Researcher: The target is purine nucleoside phosphorylase: MEDGFTYEDYQNTAEWLLSHTTHRPQVAVICGSGLGGLTDKLTETQVFDYSDIPNFPRSTVPGHAGRLVFGFLNGRACVMMQGRFHLYEGYPLWKVTFPVRVFRLLGVDTLVVTNAAGGLNPKFEVGDIMLIRDHINLPGFCGQNPLRGPNEERFGVRFPAMSDAYDRTMRQKALSAWKQMGEQRELQEGTYVMIAGPNFETVAEARLLQKLGADAVGMSTVPEVVVARHCGLRVFGFSLITNKVILDYENLEKANHEEVLEAGKQAAQKLEQFVSILMASVPLPGNVS

The starting minibinder is: ERRALLVNVNFANGGRAFLRLEYDAGTGEPTGPEPFVSFNYYATPEQIAAFQALVRELERARSEAARDALVERFAEEHPDAKVYRFRLRLR

Co-folded model of the target and the binder:
Amino acid sequence: MEDGFTYEDYQNTAEWLLSHTTHRPQVAVICGSGLGGLTDKLTETQVFDYSDIPNFPRSTVPGHAGRLVFGFLNGRACVMMQGRFHLYEGYPLWKVTFPVRVFRLLGVDTLVVTNAAGGLNPKFEVGDIMLIRDHINLPGFCGQNPLRGPNEERFGVRFPAMSDAYDRTMRQKALSAWKQMGEQRELQEGTYVMIAGPNFETVAEARLLQKLGADAVGMSTVPEVVVARHCGLRVFGFSLITNKVILDYENLEKANHEEVLEAGKQAAQKLEQFVSILMASVPLPGNVS
Amino acid sequence: ERRALLVNVNFANGGRAFLRLEYDAGTGEPTGPEPFVSFNYYATPEQIAAFQALVRELERARSEAARDALVERFAEEHPDAKVYRFRLRLR
């Protein structure tokens, strides 16, 4: 029906949340597939089903809880999306990104994005964690951009810059914190490319994505980051490498969902711990950088 | 009835400031947790100090009219910035 939500729609949702919880989060976290266990690290939790929150889309992906969880992570006030929305679910991008603008109105100043992604970079192994340095918005290149349409000046400018979308300081702190953890494998760093899905890429498409400079491929995250940067949130995030992308016509191996899930469980726990550690590195409210 | 005053400031250099101040609609007194204040990477020390001074004045004010006047004065003092305010009703 409409071209998106009105500013009042975001206000109404924020009013509802601020009236139903005493939590006042600074950090929002979007939990990717297999990463919903991060909410188990929160203390003093309060949980809302998406279906109870005005204007929130419903989760349609099996295994996505569809819950918004408030709490403290390593002493930092957080709100976490246990389950996100995807373009391939048939949602317009203004629905996919609706929670991000609500978070801005709650007073959130930092968005942490996590996702599951296929490894395009041959140096990556299943279970690696990639710090997202940059992204390639292929759906946006073809007109699927959450900022398409009239600009709401109260959230941000008509032509927002994206060259600094992934916070340099938080990336430096993440690299340092990872080294201090003493992990055998290095924290990877690279570019996340979004495809719309729901189907996975062909061999030819995978090779193209490599030529474009992508290190990991997935079906989420990018619209959320675009909207977050438009409304001035600090952004950093991670891809959990759940499979190696098939790059050779002679390779008869195919992604094995159960093997990916098992390798992913151990790596997911590591990423969840890492995100918890990094909460100490997020600037305090009212501080510069 | 409780309300929240939200103030967003977009400075010309790309600096941004944000305030959420919760208060009782009847008395005007601040309620709940301390005001949430945040700045982005580009905010200068001068912009931060100016906005923090506004926040302290908003905390001391006790009517919506007084708070509106303070925000309008800040906007006049910073003509290179876009200043937005709105209110949320909390129940």
């Amino acid at each position: 029906m409409e071209d998106g939500f009105t500013y009042e729609d975001y206000q109404n949702t924020a009013e509802w949340l601020l009236s139903h919880t005493t939590h006042r989060p600074q950090v929002a976290v979007i939990c990717g597939s297999g990463l919903g266990g991060l909410t188990d690290k929160l203390t003093e939790t309060q949980v809302f089903d998406y279906s109870d929150i005005p204007n929130f889309p419903r989760s349609t992906v099996p295994g996505h809880a569809g819950r918004l969880v408030f709490g403290f992570l390593n002493g930092r006030a957080c709100v976490m999306m246990q389950g996100r929305f995807h373009l391939y679910e048939g949602y317009p991008l203004w629905k996919v990104t609706f929670p991000v603008r609500v978070f801005r109105l709650l007073g959130v100043d930092t968005l942490v994005v996590t996702n599951a992604a296929g490894g395009l970079n041959p140096k990556f192994e299943v279970g690696d964690i990639m710090l997202i340095r940059d992204h390639i918005n292929l759906p946006g290149f073809c007109g699927q951009n959450p900022l398409r349409g009239p600009n709401e000046e109260r959230f941000g400018v008509r032509f927002p810059a994206m060259s600094d979308a992934y916070d340099r300081t938080m990336r430096q702190k993440a690299l340092s914190a990872w080294k201090q953890m003493g992990e055998q494998r290095e924290l990877q760093e690279g570019t996340y490319v979004m495809i719309a899905g729901p189907n996975f890429e062909t061999v030819a498409e995978a090779r193209l994505l490599q030529k474009l400079g992508a290190d990991a491929v997935g079906m989420s995250t990018v619209p959320e980051v675009v909207v977050a940067r438009h409304c001035g949130l600090r952004v950093f995030g991670f891809s959990l490498i759940t499979n190696k992308v098939i790059l050779d016509y002679e390779n008869l191996e195919k992604a094995n969902h159960e093997e990916v899930l098992e390798a992913g469980k151990q790596a997911a726990q590591k990423l969840e711990q890492f995100v918890s550690i990094l909460m100490a590195s997020v600037p305090l409210p009212g501080n510069v950088s | 009835e409780r309300r929240a005053l939200l103030v967003n400031v977009n400075f010309a250099n790309g600096g941004r400031a944000f305030l959420r101040l919760e208060y009782d609609a009847g008395t005007g007194e601040p309620t709940g947790p301390e005001p949430f204040v945040s700045f982005n990477y580009y905010a200068t020390p001068e912009q931060i100090a100016a906005f923090q001074a506004l926040v302290r004045e908003l905390e001391r004010a006790r009517s919506e009219a007084a708070r509106d006047a303070l925000v309008e004065r800040f906007a006049e003092e910073h003509p290179d910035a876009k200043v937005y305010r709105f209110r949320l009703r909390l129940r």

Modeller: All structures and binding outcomes here are computed predictions, not laboratory measurements.

Researcher: The first candidate carries the binder mutations N8W and R20K. N8, on strand 1, grazes target R104 and R154. R20, on strand 2, lies against target R24 and hydrogen-bonds to the target's L106 backbone. What happens to binding?

Modeller: Predicted binding falls sharply, and no reliable bound arrangement emerges. Tryptophan may be too bulky, or lysine may lose arginine's hydrogen bond.

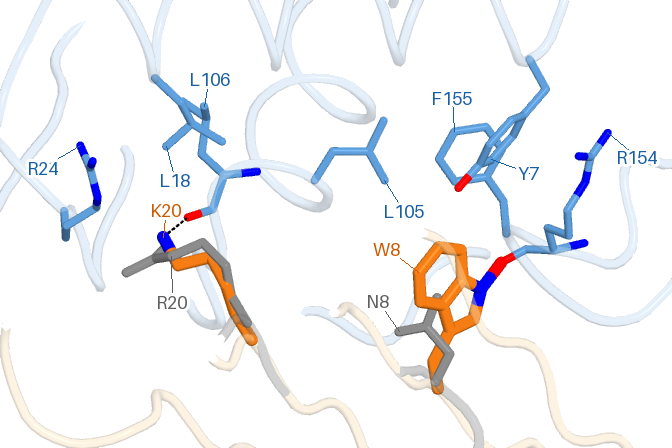
Binder N8W and R20K, with old side chains gray and new ones orange, near target residues in blue, including R24, L106 and R154. Each close-up shows one of several predicted models, with close polar atoms joined by dashes; only those that persist from model to model count as bonds in the text.

Researcher: In helix 1, I48 touches target V288, while on strand 4 the R89 backbone hydrogen-bonds to target E15. Does I48F with R89Y weaken the interaction?

Modeller: Yes, the predicted interaction weakens greatly. Yet the backbone bond survives, and F48 spreads across target G286, N287 and V288, so the contacts don't explain the loss.

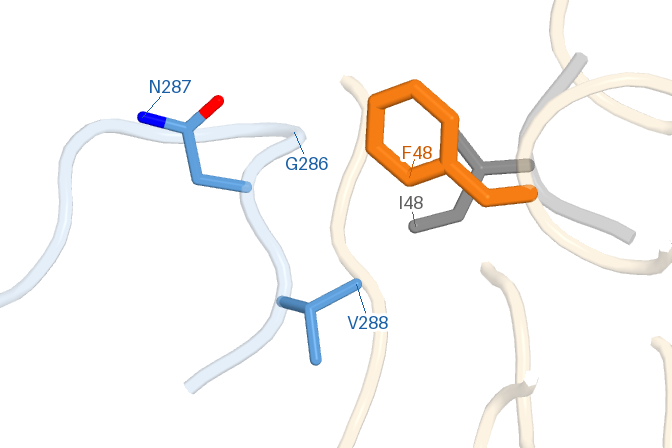
I48F beside target G286, N287 and V288.

Researcher: F18, on strand 2, rests on target R104 and G107, and the terminal R91 contacts target S19. Does F18H with R91K reduce the binder's hold?

Modeller: Yes, the modelled hold is far weaker, and the binder's placement becomes uncertain. Histidine may be too polar to replace phenylalanine, though R91K could contribute.

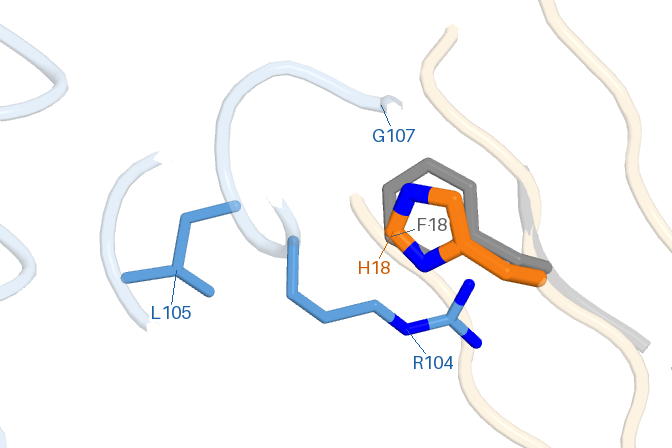
F18H near target R104, L105 and G107.

Researcher: Loop residue Y41 only brushes target V288 and S289. What happens with Y41P?

Modeller: Computed binding drops steeply, leaving no dependable pose. With so little contact to lose, proline probably distorts the loop.

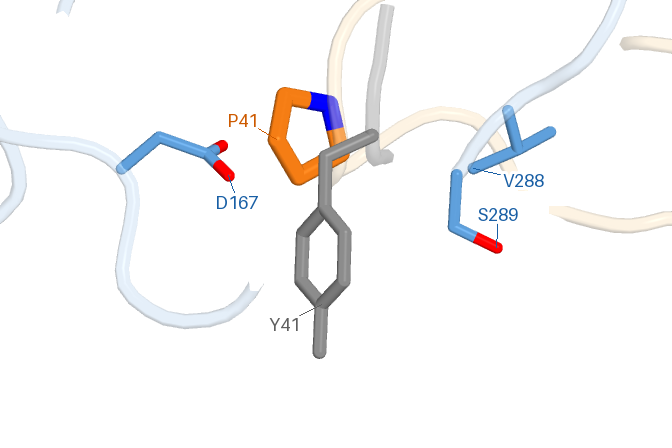
Y41P with target D167, V288 and S289.

Researcher: R2, on strand 1, sits near the like-charged target R24, and I48 meets target V288. Does R2P with I48F weaken the interaction?

Modeller: Yes, it is predicted to weaken. P2 makes no lasting contact, and F48 still meets target V288. Proline may disturb the strand, although both candidates containing I48F lose ground.

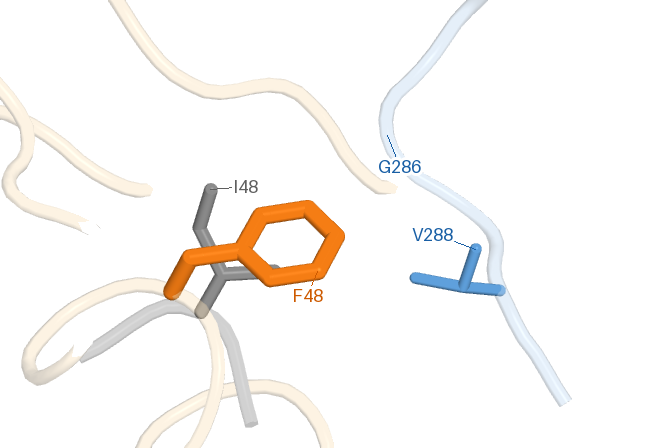
I48F next to target G286 and V288.

Researcher: On strand 3, V37 pairs backbone to backbone with target G286, and S38 touches target D109. Does V37I with S38K loosen the hold?

Modeller: Yes, the predicted hold is much looser, with no clear docking position. Lysine could complement the aspartate's charge, but perhaps lacks room.

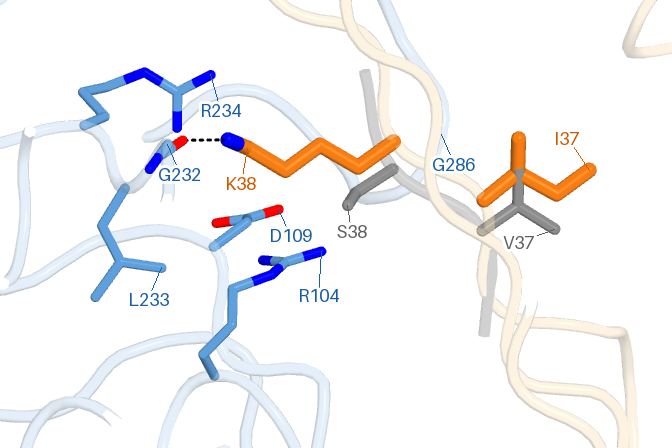
V37I and S38K near target R104, D109 and G286.

Researcher: F18 covers target R104 and G107, while Y41 skims target V288 and S289. What does F18I with Y41P do?

Modeller: Expected binding decreases greatly, and the complex is poorly defined. Y41P does that alone, so this says little about isoleucine.

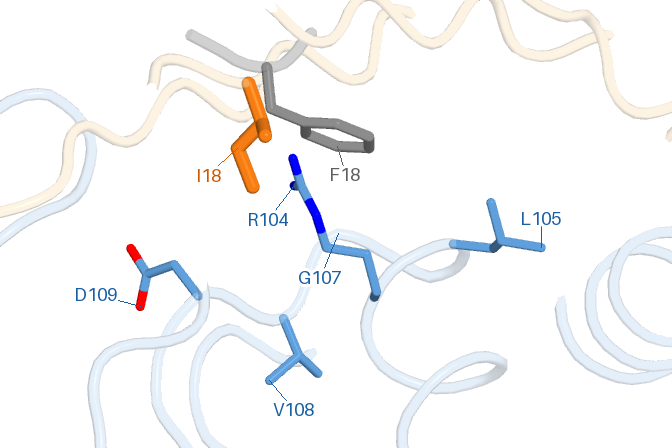
F18I beside target R104, G107 and D109.

Researcher: F36, on strand 3, nestles against target Q26, G107, D109 and P285. Y84, on strand 4, lies on target E153 and R154. Does F36M with Y84K weaken the interaction?

Modeller: Yes, severely in the prediction. M36 loses target D109, K84 hardly reaches target E153, and binder F86 loses target Q11. Removing the aromatic rings probably costs more than new contacts elsewhere repay.

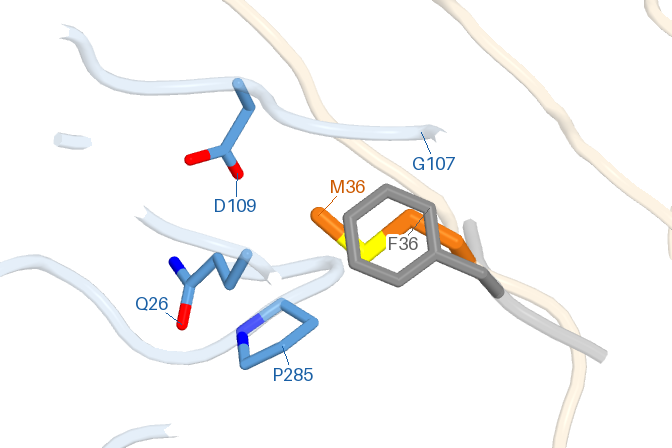
F36M among target Q26, G107, D109 and P285.

Researcher: V37 makes its backbone bond to target G286, and L90, on strand 4, touches target L18. Does V37N with L90Q reduce the hold?

Modeller: Yes, the computed hold is greatly reduced, without a trustworthy pose. Both mutations make hydrophobic side chains polar, which may undermine packing.

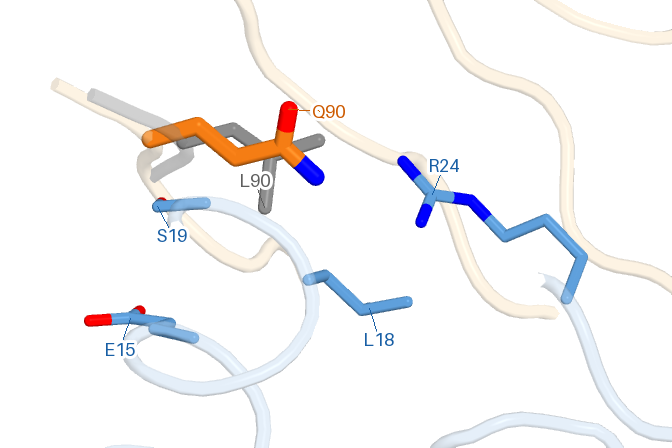
L90Q, overlaid on the earlier design's pose, near target E15, L18 and S19.

Researcher: F86, on strand 4, presses against target Y7, Q11 and L105. What happens with F86T?

Modeller: Predicted binding increases greatly, and this candidate becomes the parent sequence for subsequent mutations. T86 still touches target Y7 and Q11 and now hydrogen-bonds to that tyrosine, while binder N8 gains a bond to the target's R154 backbone. Small, polar threonine suits a strand and may let the sheet settle closer.

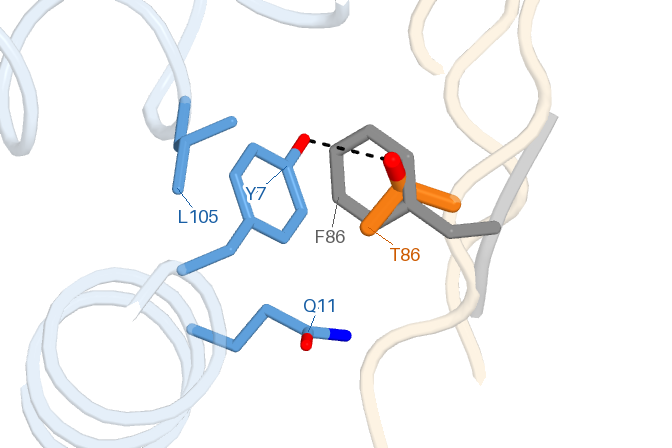
F86T with target Y7, Q11 and L105.

Researcher: F36 contacts target Q26, G107, D109 and P285, while Q52, in helix 1, just reaches target G286. Does F36Y with Q52R weaken the interaction?

Modeller: No, the predicted interaction is essentially unaffected. Y36 adds hydrogen bonds to target D109 and the G107 backbone, and R52 bonds to the target's G286 backbone. These may merely replace bonds to water. Neither mutation is kept here.

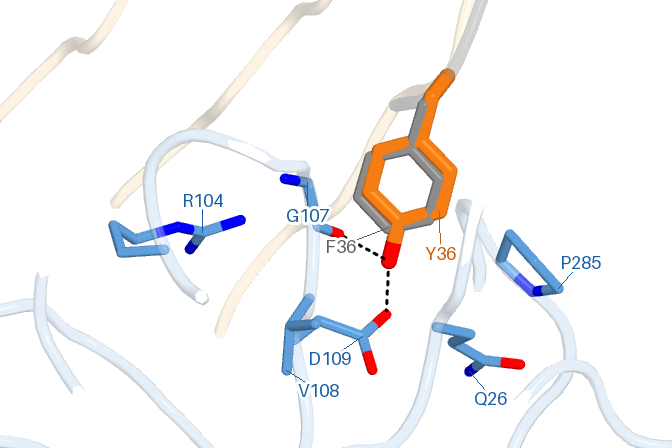
F36Y among target Q26, G107, D109 and P285.

Researcher: Does F36Y alone, in that same patch, reduce the hold?

Modeller: No, the modelled hold is about the same. Y36 now touches only target G107, suggesting that its hydrogen bonds are dispensable. The parent sequence keeps F36.

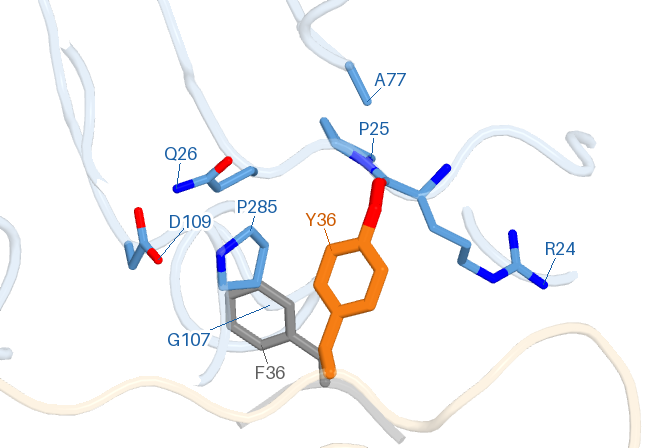
F36Y near target R24, Q26, G107 and D109.

Researcher: A65, in helix 2, has no persistent target contact. What does A65E do?

Modeller: Predicted binding stays put. Glutamate makes no lasting contact either, which probably explains it, and the mutation is not retained.

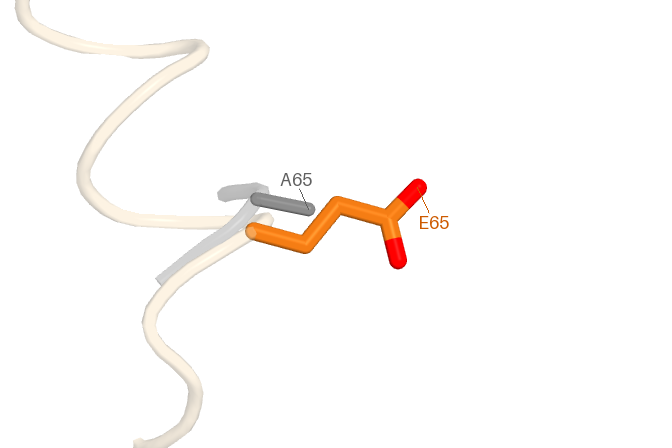
A65E, with no target residue close enough to draw.

Researcher: L88, on strand 4, lies against target Q11 and E15. Does L88E weaken the interaction?

Modeller: Yes, the computed interaction is far weaker, and the binder has no convincing placement. Glutamate likely sacrifices hydrophobic packing and repels target E15.

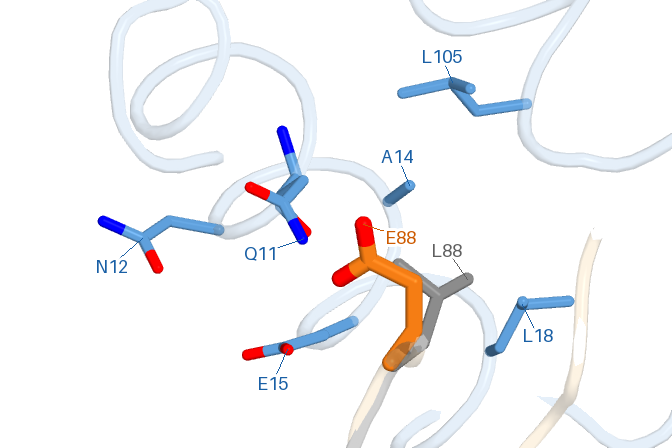
L88E, overlaid on the earlier design's pose, near target Q11, E15 and L18.

Researcher: Loop residue Y42 touches and hydrogen-bonds to target D164, and Q52 grazes target G286. Does Y42D with Q52R reduce the hold?

Modeller: No, the predicted hold becomes firmer, and both mutations join the parent sequence. R52 bonds to the target's G286 backbone, while D42 sits near the like-charged target D164. That repulsion should hurt, and Q52R brings no gain alongside F36Y, so the contacts leave the improvement unexplained.

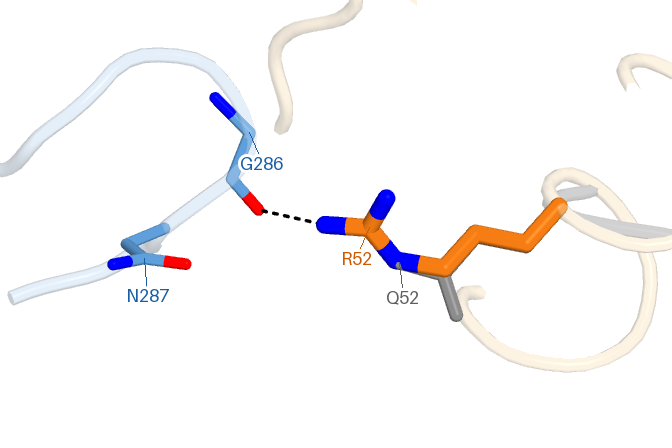
Q52R beside target G286 and N287.

Researcher: E22, on strand 2, forms a salt bridge with target R24, and V37 pairs with target G286. What happens with E22R and V37L?

Modeller: Expected binding falls a long way, with no reliable pose. The charge reversal probably repels target R24, though leucine might also unsettle strand 3.

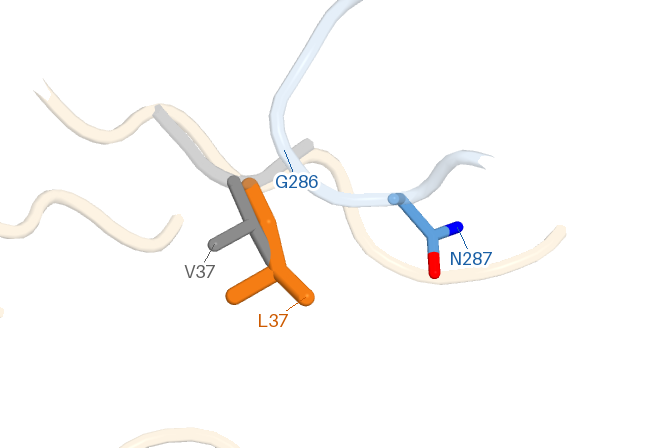
V37L next to target G286 and N287.

Researcher: R16, on strand 2, hydrogen-bonds to the backbones of target F155, H230 and C231 and rests on target C231 and G232. Does R16S weaken the interaction?

Modeller: Yes, the predicted interaction weakens greatly. S16 keeps no stable contact, presumably because it is too short to reach those backbone groups.

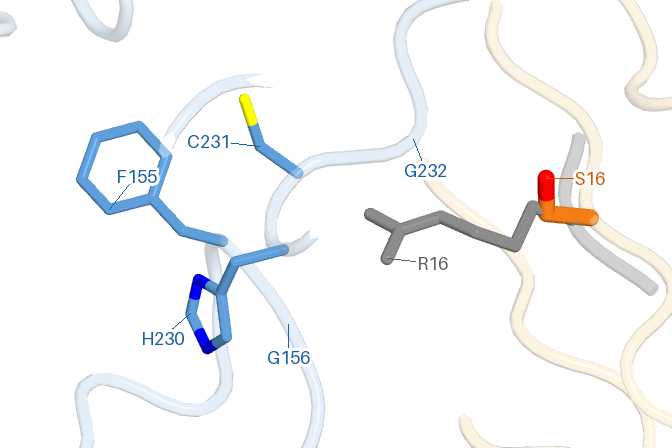
R16S near target F155, H230, C231 and G232.

Researcher: Which design is best overall?

Modeller: The one carrying F86T, Y42D and Q52R, with a confidently modelled interface and far better predicted binding than the start: ERRALLVNVNFANGGRAFLRLEYDAGTGEPTGPEPFVSFNYDATPEQIAAFRALVRELERARSEAARDALVERFAEEHPDAKVYRTRLRLR

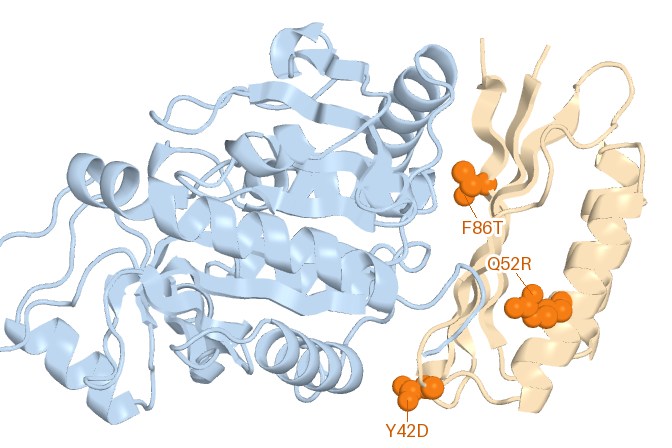
The final complex, with the target pale blue, the binder pale orange and the changed side chains as orange spheres.

Researcher: What does this target want from a binder?

Modeller: The predictions favor a sheet mixing polar contacts with hydrophobic packing. Single mutations give the clearest guidance for the binder: a long arginine at 16 to reach the target's backbone, threonine rather than phenylalanine at 86 beside target Y7, and leucine rather than glutamate at 88. Position 36 accepts phenylalanine or tyrosine.

Paired mutations suggest, less firmly, keeping binder F18 and Y84 aromatic, L90 hydrophobic, N8 and S38 small, and E22 acidic opposite target R24, along with R20 and V37. D42 and R52 are favored together. The predictions argue against proline at 41, raise doubts about phenylalanine at 48, and show that extra contacts alone need not improve a design.